# A nanobody interface with a DUF1292 domain-containing protein

The starting design is a 112-residue nanobody set against a DUF1292 domain-containing protein from Clostridiaceae. All structures described here, like every gain, loss or lack of change in binding, are computational estimates rather than measurements.

Target sequence: MKTNKLITVVNESGKKVDLELIDIVKMDGNEYVIVGPEDSNEAYAYKTVIKNGETEYLSVGQGEEFKKVLQKYNQH

Starting nanobody: EVQLVESGGGLVQAGGSLRLSCVASGIDIGTYIIAWYRQPPGNERDWVATIFGDLTFYADSVKGRFTVSRDNAKNTLYLQMNSLEPEDTATYYCWDYDNKIWGQGTLVTVSS

Predicted structure:
């Protein structure tokens, strides 16, 4: 469920974009965010880390970590 | 058993569009994590897009040009590819994350 909260990420071209926070997933001592543009079902998954007091968003890849994040998001 | 069968590949000119299909059997496509991958000639398999629930995920290289969708009545996943570029030339595969099953692939060739 979307929360209408926006977070700012830096895309591959170095441009800052604001994405809607869809959900926060806590798993294995880590925190992840699922985010996406408003008006669309497109989504991205990032791992949240704090570095020098700043929040950074790191890619989770497209393998087992990605799968586990999605499964935790939609627990059945 | 679980099986994924891709189709819809072919030869298309740059700037063109093509829609790929992935027909599933042995699973309900609406409840599984299913992805499109592609393997360009002589290269490794690259992730393209994933669908799970009502969420879709895209690689940056295809964002805005490709759209993944599904038709639960036909148990079929689609990849709509628009604004095709020669760099999109590859064999496209479906991947089922849960059962770890690949389809056989369908070849897409984009000419200049």
């Amino acid at each position: 469920m979307k929360t209408n909260k926006l977070i700012t990420v830096v895309n591959e071209s170095g441009k800052k974009v604001d994405l809607e926070l869809i959900d926060i997933v806590k798993m294995d001592g880590n925190e992840y965010v699922i985010v996406g543009p408003e008006d669309s079902n497109e989504a991205y998954a990032y791992k949240t880390v704090i570095k020098n007091g700043e929040t950074e968003y790191l890619s989770v890849g497209q393998g087992e970590e990605f799968k586990k994040v999605l499964q935790k998001y939609n627990q059945h | 058993e679980v099986q994924l069968v891709e189709s819809g590949g072919g030869l298309v000119q740059a700037g063109g569009s093509l829609r790929l299909s992935c027909v599933a059997s042995g699973i309900d496509i609406g409840t599984y994590i299913i992805a499109w991958y592609r393997q360009p000639p002589g290269n490794e398999r690259d992730w393209v897009a994933t669908i799970f629930g009502d969420l879709t995920f895209y690689a940056d290289s295809v964002k805005g040009r490709f759209t993944v969708s599904r038709d639960n009545a036909k148990n079929t996943l689609y990849l709509q590819m628009n604004s095709l570029e020669p760099e999109d030339t590859a064999t496209y595969y479906c991947w089922d994350y849960d059962n770890k099953i690949w389809g056989q692939g369908t070849l897409v060739t984009v000419s200049s």

Numbering runs sequentially along each chain, without an antibody scheme. The binder's CDR2 lies along target residues Asn41 to Tyr44 and extends Phe57 toward the target's helical Phe66 and Leu70. CDR1 and CDR3 meet the same helical face, while framework Trp47 rests on target Gln62. All mutations are in the binder.

## CDR1 and CDR3 on the helical face

The first mutant combines I33L and Y97E. Ile33 touches target Leu70 and Gln71, and Tyr97 lies against target Lys67. The mutant is predicted to bind more tightly and becomes the running best. Leu33 meets target Leu70 and Asn74, Glu97 hydrogen-bonds to target Gln71, and binder Thr50, Phe57 and Tyr58 gain contacts. Either mutation could be responsible.

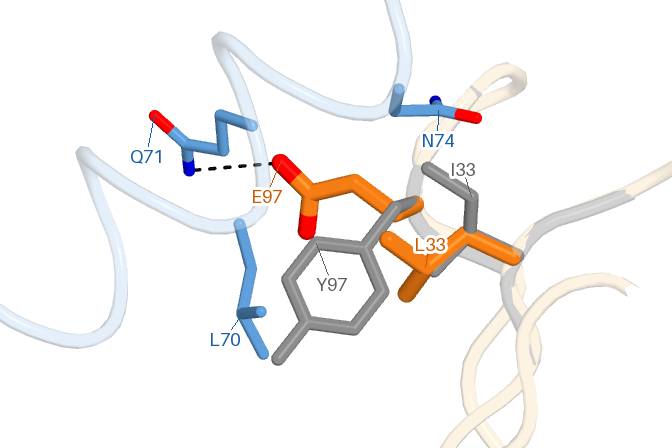
I33L and Y97E near target Leu70, Gln71 and Asn74, with the old binder laid onto the new pose (old side chains gray, new orange, target blue). Dashes in these pictures mark polar contacts in a single prediction; the text counts only contacts that most of the models share.

L33I restores isoleucine where Leu33 touches target Leu70 and Asn74. With this reversal, predicted binding weakens greatly. Both Ile33 and binder Thr50 lose target Leu70, suggesting that leucine, which branches farther from the backbone, fits the helix better when Glu97 is present.

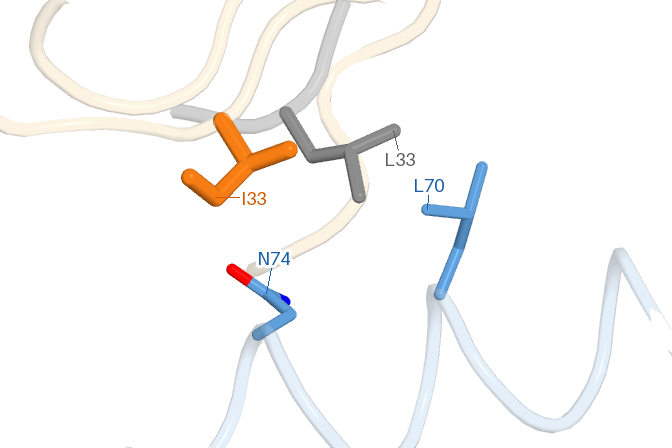
L33I beside target Leu70 and Asn74.

## CDR2 along the target's loop and strand

Binder Thr56 pairs its backbone with target Asn41 and Ala43 and also hydrogen-bonds to the Asn41 backbone. If T56S is made, binding is expected to be poorer. The pairing survives but the additional bond goes, perhaps because threonine's methyl group helps orient its hydroxyl.

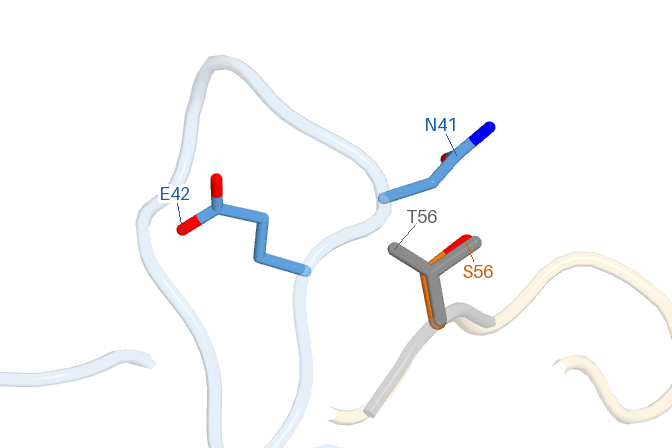
T56S beside target Asn41 and Glu42.

F57L and A59F replace a ring nestled among target Ile34, Ala43, Tyr44, Phe66 and Leu70, and an alanine grazing target Gln62. The mutant is modelled as far looser than the running best. No reliable pose emerges, so lost ring packing and crowding at position 59 remain only possibilities.

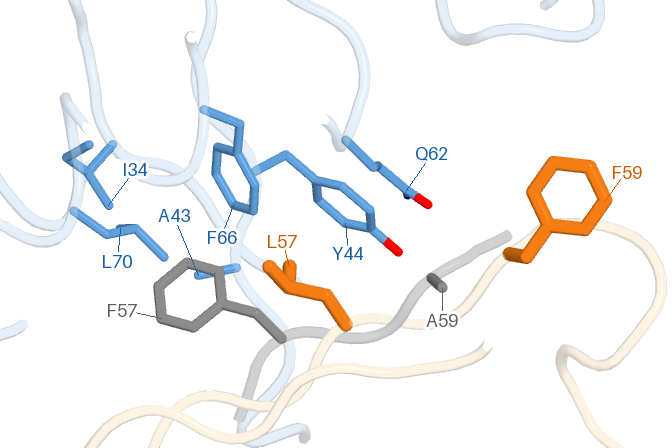
F57L and A59F with target Ile34, Tyr44, Gln62, Phe66 and Leu70.

D54Q alters a residue that makes a backbone hydrogen bond to target Asn41. With glutamine, computed binding weakens. Gln54 only brushes that residue, and the shorter aspartate may better support the local loop shape.

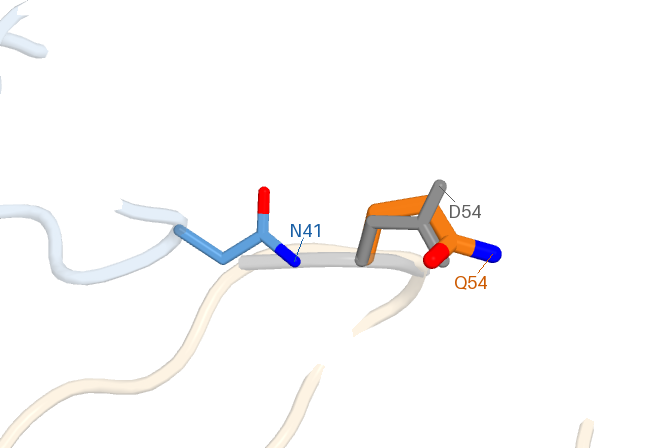
D54Q beside target Asn41.

F57Y, Y58F and D98V come together. Phe57 occupies its largely hydrophobic patch, Tyr58 contacts target Glu42 and Gln62, and Asp98 hydrogen-bonds to target Asn74. If all are made, binding is expected to be much poorer. The binder cannot be placed with confidence; burying a hydroxyl at 57 or removing polar groups elsewhere could contribute.

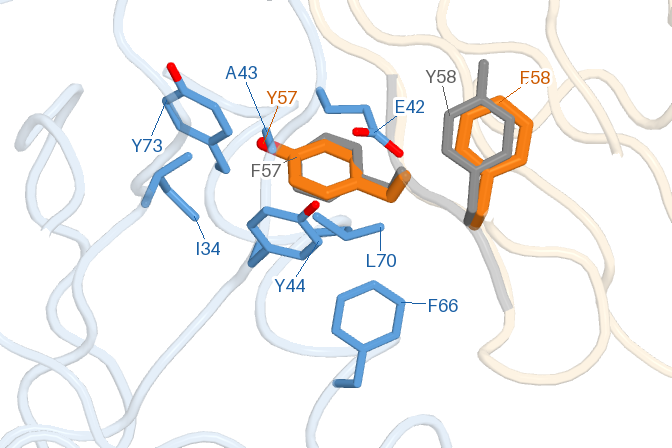
F57Y and Y58F, laid onto the earlier pose, near target Glu42, Tyr44, Phe66 and Leu70.

F52Y, D54E and L55T span the CDR2 tip, where Phe52 touches target Tyr73 and Asn74, Asp54 bonds to target Asn41, and Leu55 meets target Ile22, Ala43 and Tyr73. The prediction is looser binding than the running best. Tyr52 keeps its partners, but Glu54 loses the bond, Thr55 loses target Tyr73, and binder Leu33 leaves target Leu70. The change at 54 echoes D54Q, though it is not isolated here.

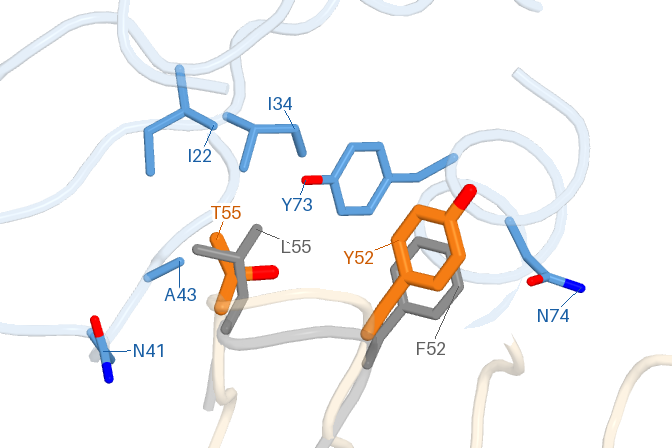
F52Y and L55T near target Ile22, Ala43, Tyr73 and Asn74.

F57Q, Y58Q and A59K put polar side chains in the stretch facing the hydrophobic patch and target Glu42 and Gln62. With these, predicted binding falls sharply. Gln57 retains only target Tyr44 and Phe66, Gln58 skims target Glu42, and Lys59 finds no lasting partner. Reduced nonpolar burial is a plausible cause.

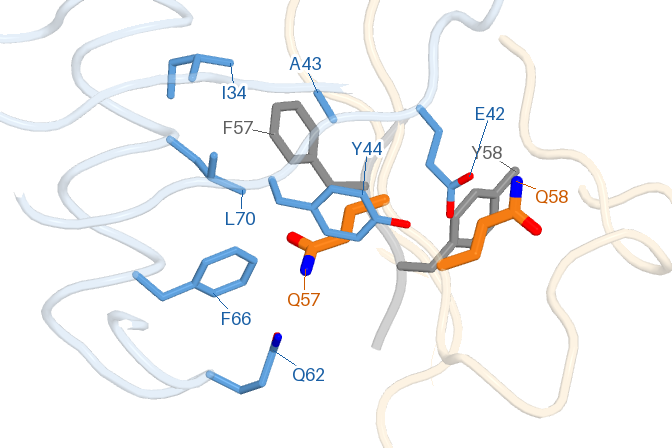
F57Q and Y58Q near target Glu42, Tyr44, Gln62 and Phe66.

F52R and F57L remove the rings lying on target Tyr73 and Asn74 and on the hydrophobic patch, respectively. If both are made, modelled binding is far poorer. Without a dependable pose, the contacts cannot explain the loss.

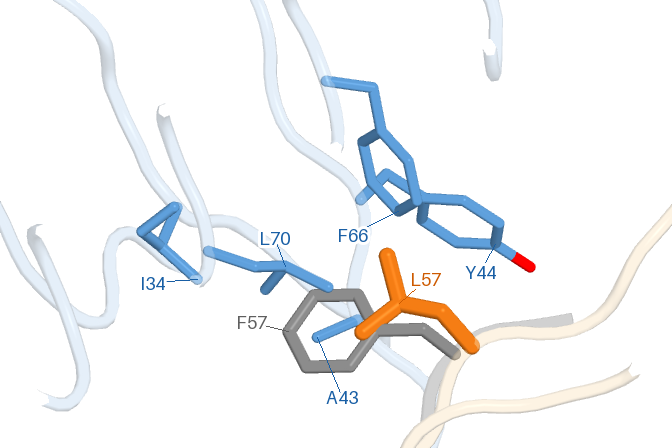
F57L among target Ile34, Ala43, Tyr44, Phe66 and Leu70.

L55F and Y58D replace the leucine on target Ile22, Ala43 and Tyr73 and the tyrosine on target Glu42. This mutant is predicted to be much looser than the running best, and its placement is uncertain. The ring may crowd its site, or Asp58 may repel target Glu42.

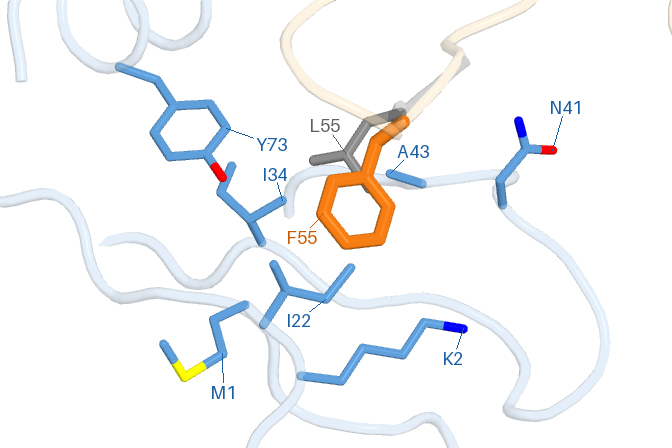
L55F near target Ile22, Ala43 and Tyr73.

L55Y with Y58D alters the same contacts. With this pair, computed binding again weakens greatly, leaving no trustworthy pose. Because both mutants carry Asp58, neither shows that a ring at 55 is harmful by itself.

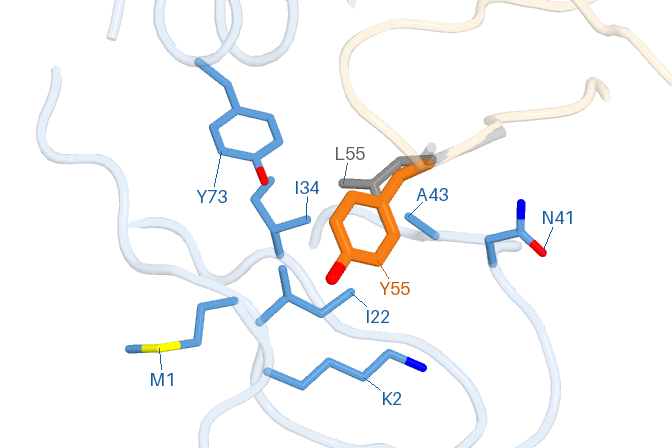
L55Y near target Ile22, Ala43 and Tyr73.

## Around target Leu70, Tyr73 and Asn74

L33V shortens the side chain touching target Leu70 and Asn74. If it is made, binding is expected to be poorer. Val33 and binder Thr50 lose target Leu70, just as with isoleucine, which supports the inference that branching close to the backbone suits this site less well.

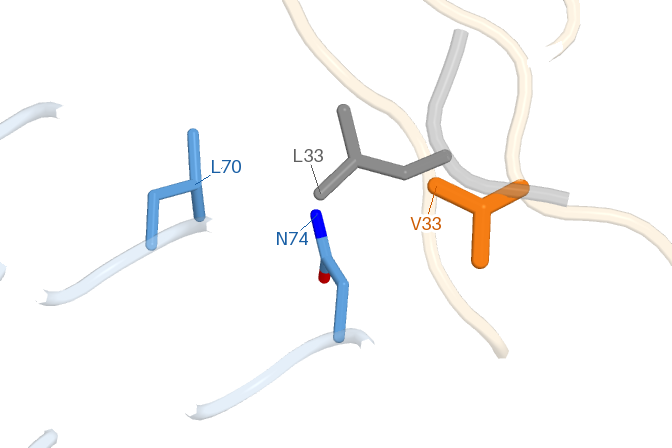
L33V beside target Leu70 and Asn74.

L55I, F57L and D98K alter the contact with target Ile22, Ala43 and Tyr73, the ring in the hydrophobic patch, and the bond to target Asn74. The mutant is computed to be far looser than the running best. Its pose is unresolved, as for every mutant carrying Leu57, although that mutation never appears alone.

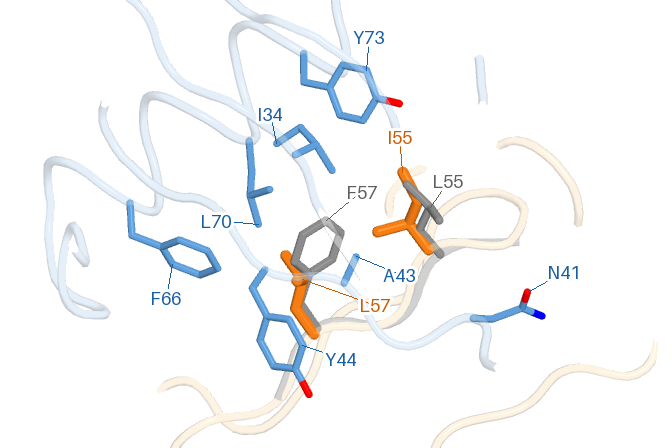
L55I and F57L, laid onto the earlier pose, near target Ala43, Phe66, Leu70 and Tyr73.

F52V trims the side chain resting on target Tyr73 and Asn74. With valine, predicted binding improves, and the mutation is carried forward. Val52 keeps both partners while the interface adjusts: binder Thr31 gains a backbone bond to target Asn74, and binder Leu33 and Asp98 reach target Gln71, although binder Tyr58 and Glu97 lose hydrogen bonds. A compact nonpolar group may let the loops settle more comfortably against the helix.

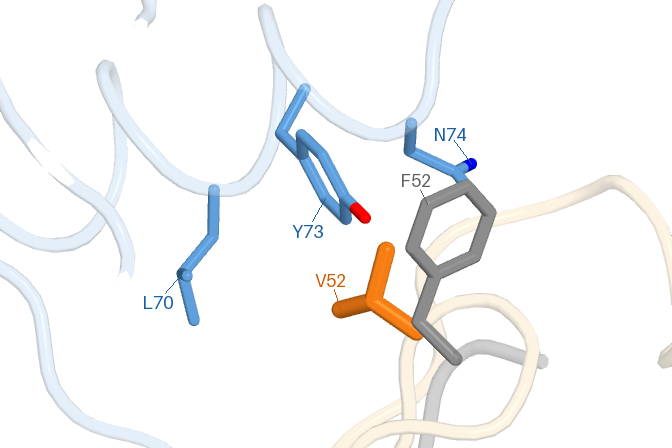
F52V beside target Leu70, Tyr73 and Asn74.

V52N places an amide at that same contact with target Tyr73 and Asn74. If it is made, binding is expected to be far poorer. Asn52 loses target Tyr73, and binder Leu33 loses target Leu70 and Gln71. Small size apparently needs to come with nonpolar character here.

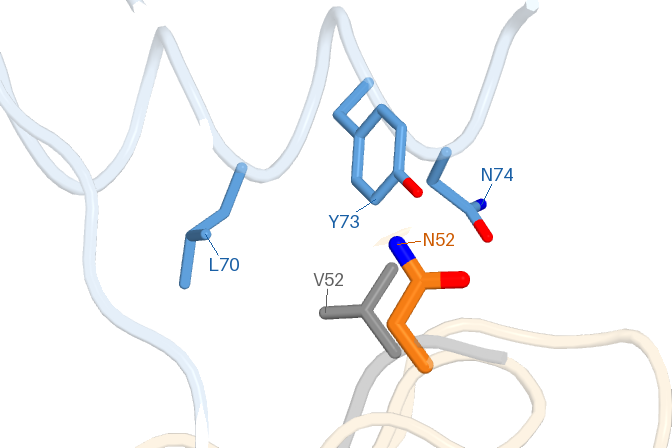
V52N beside target Leu70, Tyr73 and Asn74.

## CDR2 and its neighbours across the site

T56A, F57W and Y58L alter the residue paired with target Asn41 and Ala43, the ring in the patch, and the tyrosine on target Glu42. The mutant is predicted to be on par with the running best and is not retained. Backbone pairing persists, Leu58 still touches target Glu42, and Trp57 additionally reaches target Ala45 and Tyr73. Its broader packing may offset losses at binder Thr50 and Asp98.

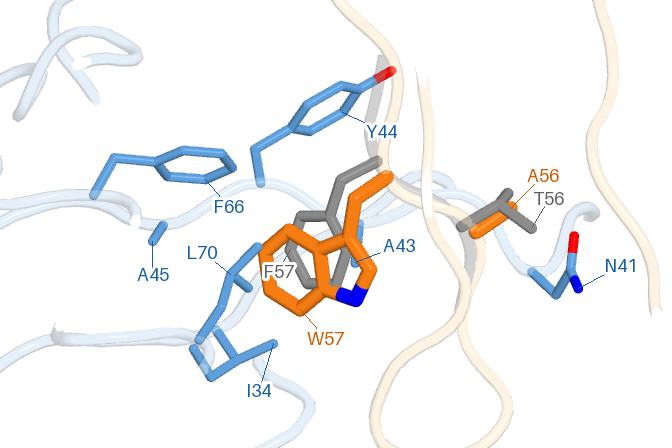
T56A and F57W near target Asn41, Ala43, Ala45, Phe66 and Leu70.

Y32N, I34M and G53K affect little-engaged positions: binder Tyr32 grazes target Asn74, while binder Ile34 and Gly53 have no stable target partner. With these mutations, modelled binding improves, giving a new running best. Lys53 lies against target Tyr73 and Asn74 and hydrogen-bonds to the Tyr73 backbone, and binder Tyr58 and Asp60 gain bonds to target Gln62. Asn32 and Met34 add no contacts, so lysine offers the most direct explanation, but indirect effects of the other two cannot be excluded.

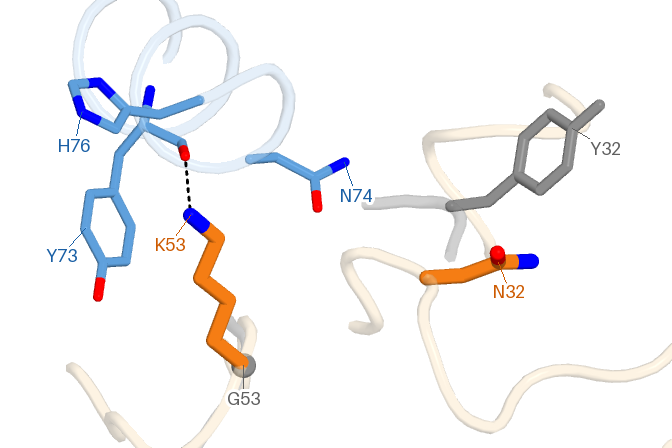
G53K and Y32N near target Tyr73, Asn74 and His76.

F57M replaces the ring now touching target Ala43, Tyr44, Phe66 and Leu70. If it is made, predicted binding is poorer. Met57 gains target Ile34 but loses target Tyr44, and binder Thr56 and Tyr58 lose hydrogen bonds. A rigid ring probably braces this segment better than a flexible chain.

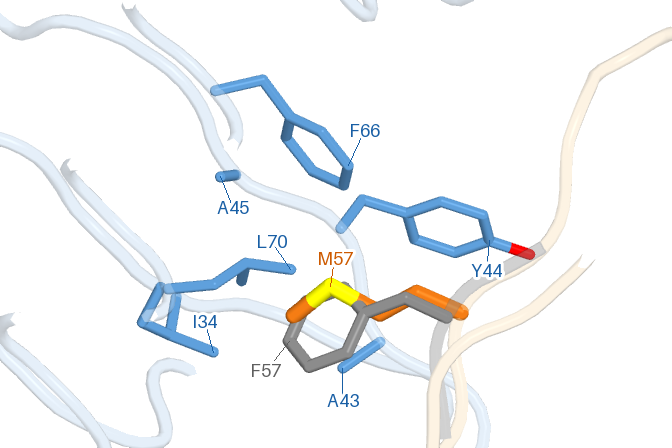
F57M among target Ile34, Ala43, Tyr44, Phe66 and Leu70.

L55N and A59G change the leucine on target Ile22, Ala43 and Tyr73 and the alanine skirting target Gln62. The mutant is computed to bind about as well as the running best, which stays unchanged. Asn55 loses target Ile22 but keeps Ala43 and hydrogen-bonds to Tyr73, perhaps trading packing for a polar interaction. Gly59 remains peripheral.

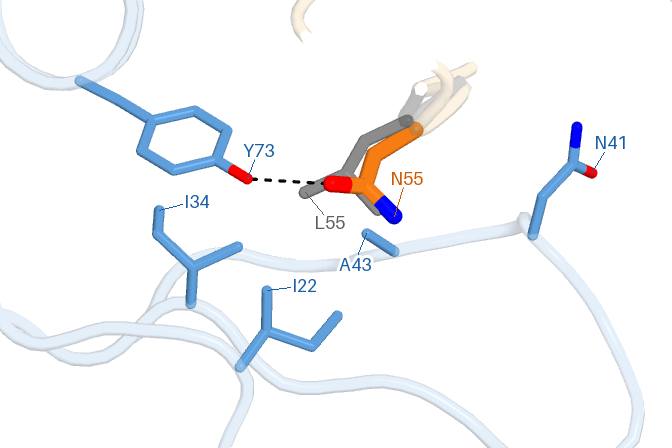
L55N near target Ile22, Ala43 and Tyr73.

## What the target asks of a binder

The best design overall carries Y32N, I33L, I34M, F52V, G53K and Y97E. Its interface is confidently modelled, and its predicted binding is far better than that of the start.

Final nanobody: EVQLVESGGGLVQAGGSLRLSCVASGIDIGTNLMAWYRQPPGNERDWVATIVKDLTFYADSVKGRFTVSRDNAKNTLYLQMNSLEPEDTATYYCWDEDNKIWGQGTLVTVSS

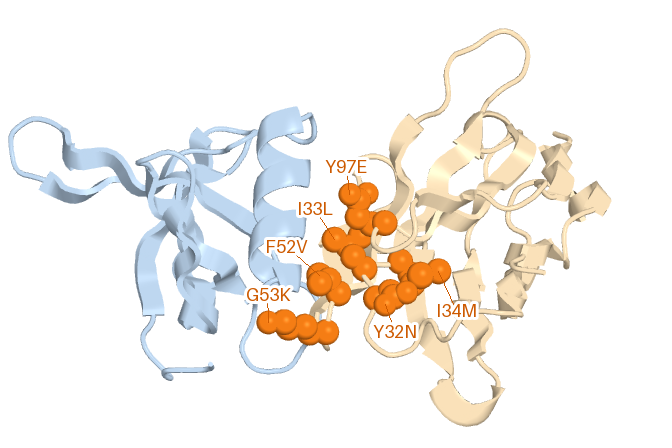
The final complex, with the target pale blue, the binder pale orange and side chains that differ from the start as orange spheres.

The predictions favor a CDR2 that bridges the target's loop and helical face. Binder Asp54 and Thr56 hold the loop at target Asn41, while an aromatic residue at 57 covers the patch around target Tyr44, Phe66 and Leu70. Phenylalanine serves there, and tryptophan is tolerated in combination. Along the helix, they favor leucine at binder position 33, a compact nonpolar residue at 52, and probably lysine at 53, with binder Glu97 and Asp98 bonding to target Gln71 and Asn74. Binder positions 55 and 58 allow some latitude, accepting asparagine and leucine, respectively, alongside other mutations.

The predictions disfavor isoleucine or valine at 33, asparagine at 52, longer side chains at 54, serine at 56 and loss of the ring at 57. Tyrosine at 57 and aspartate at 58 also warrant caution, although the evidence against them comes only from combined mutations.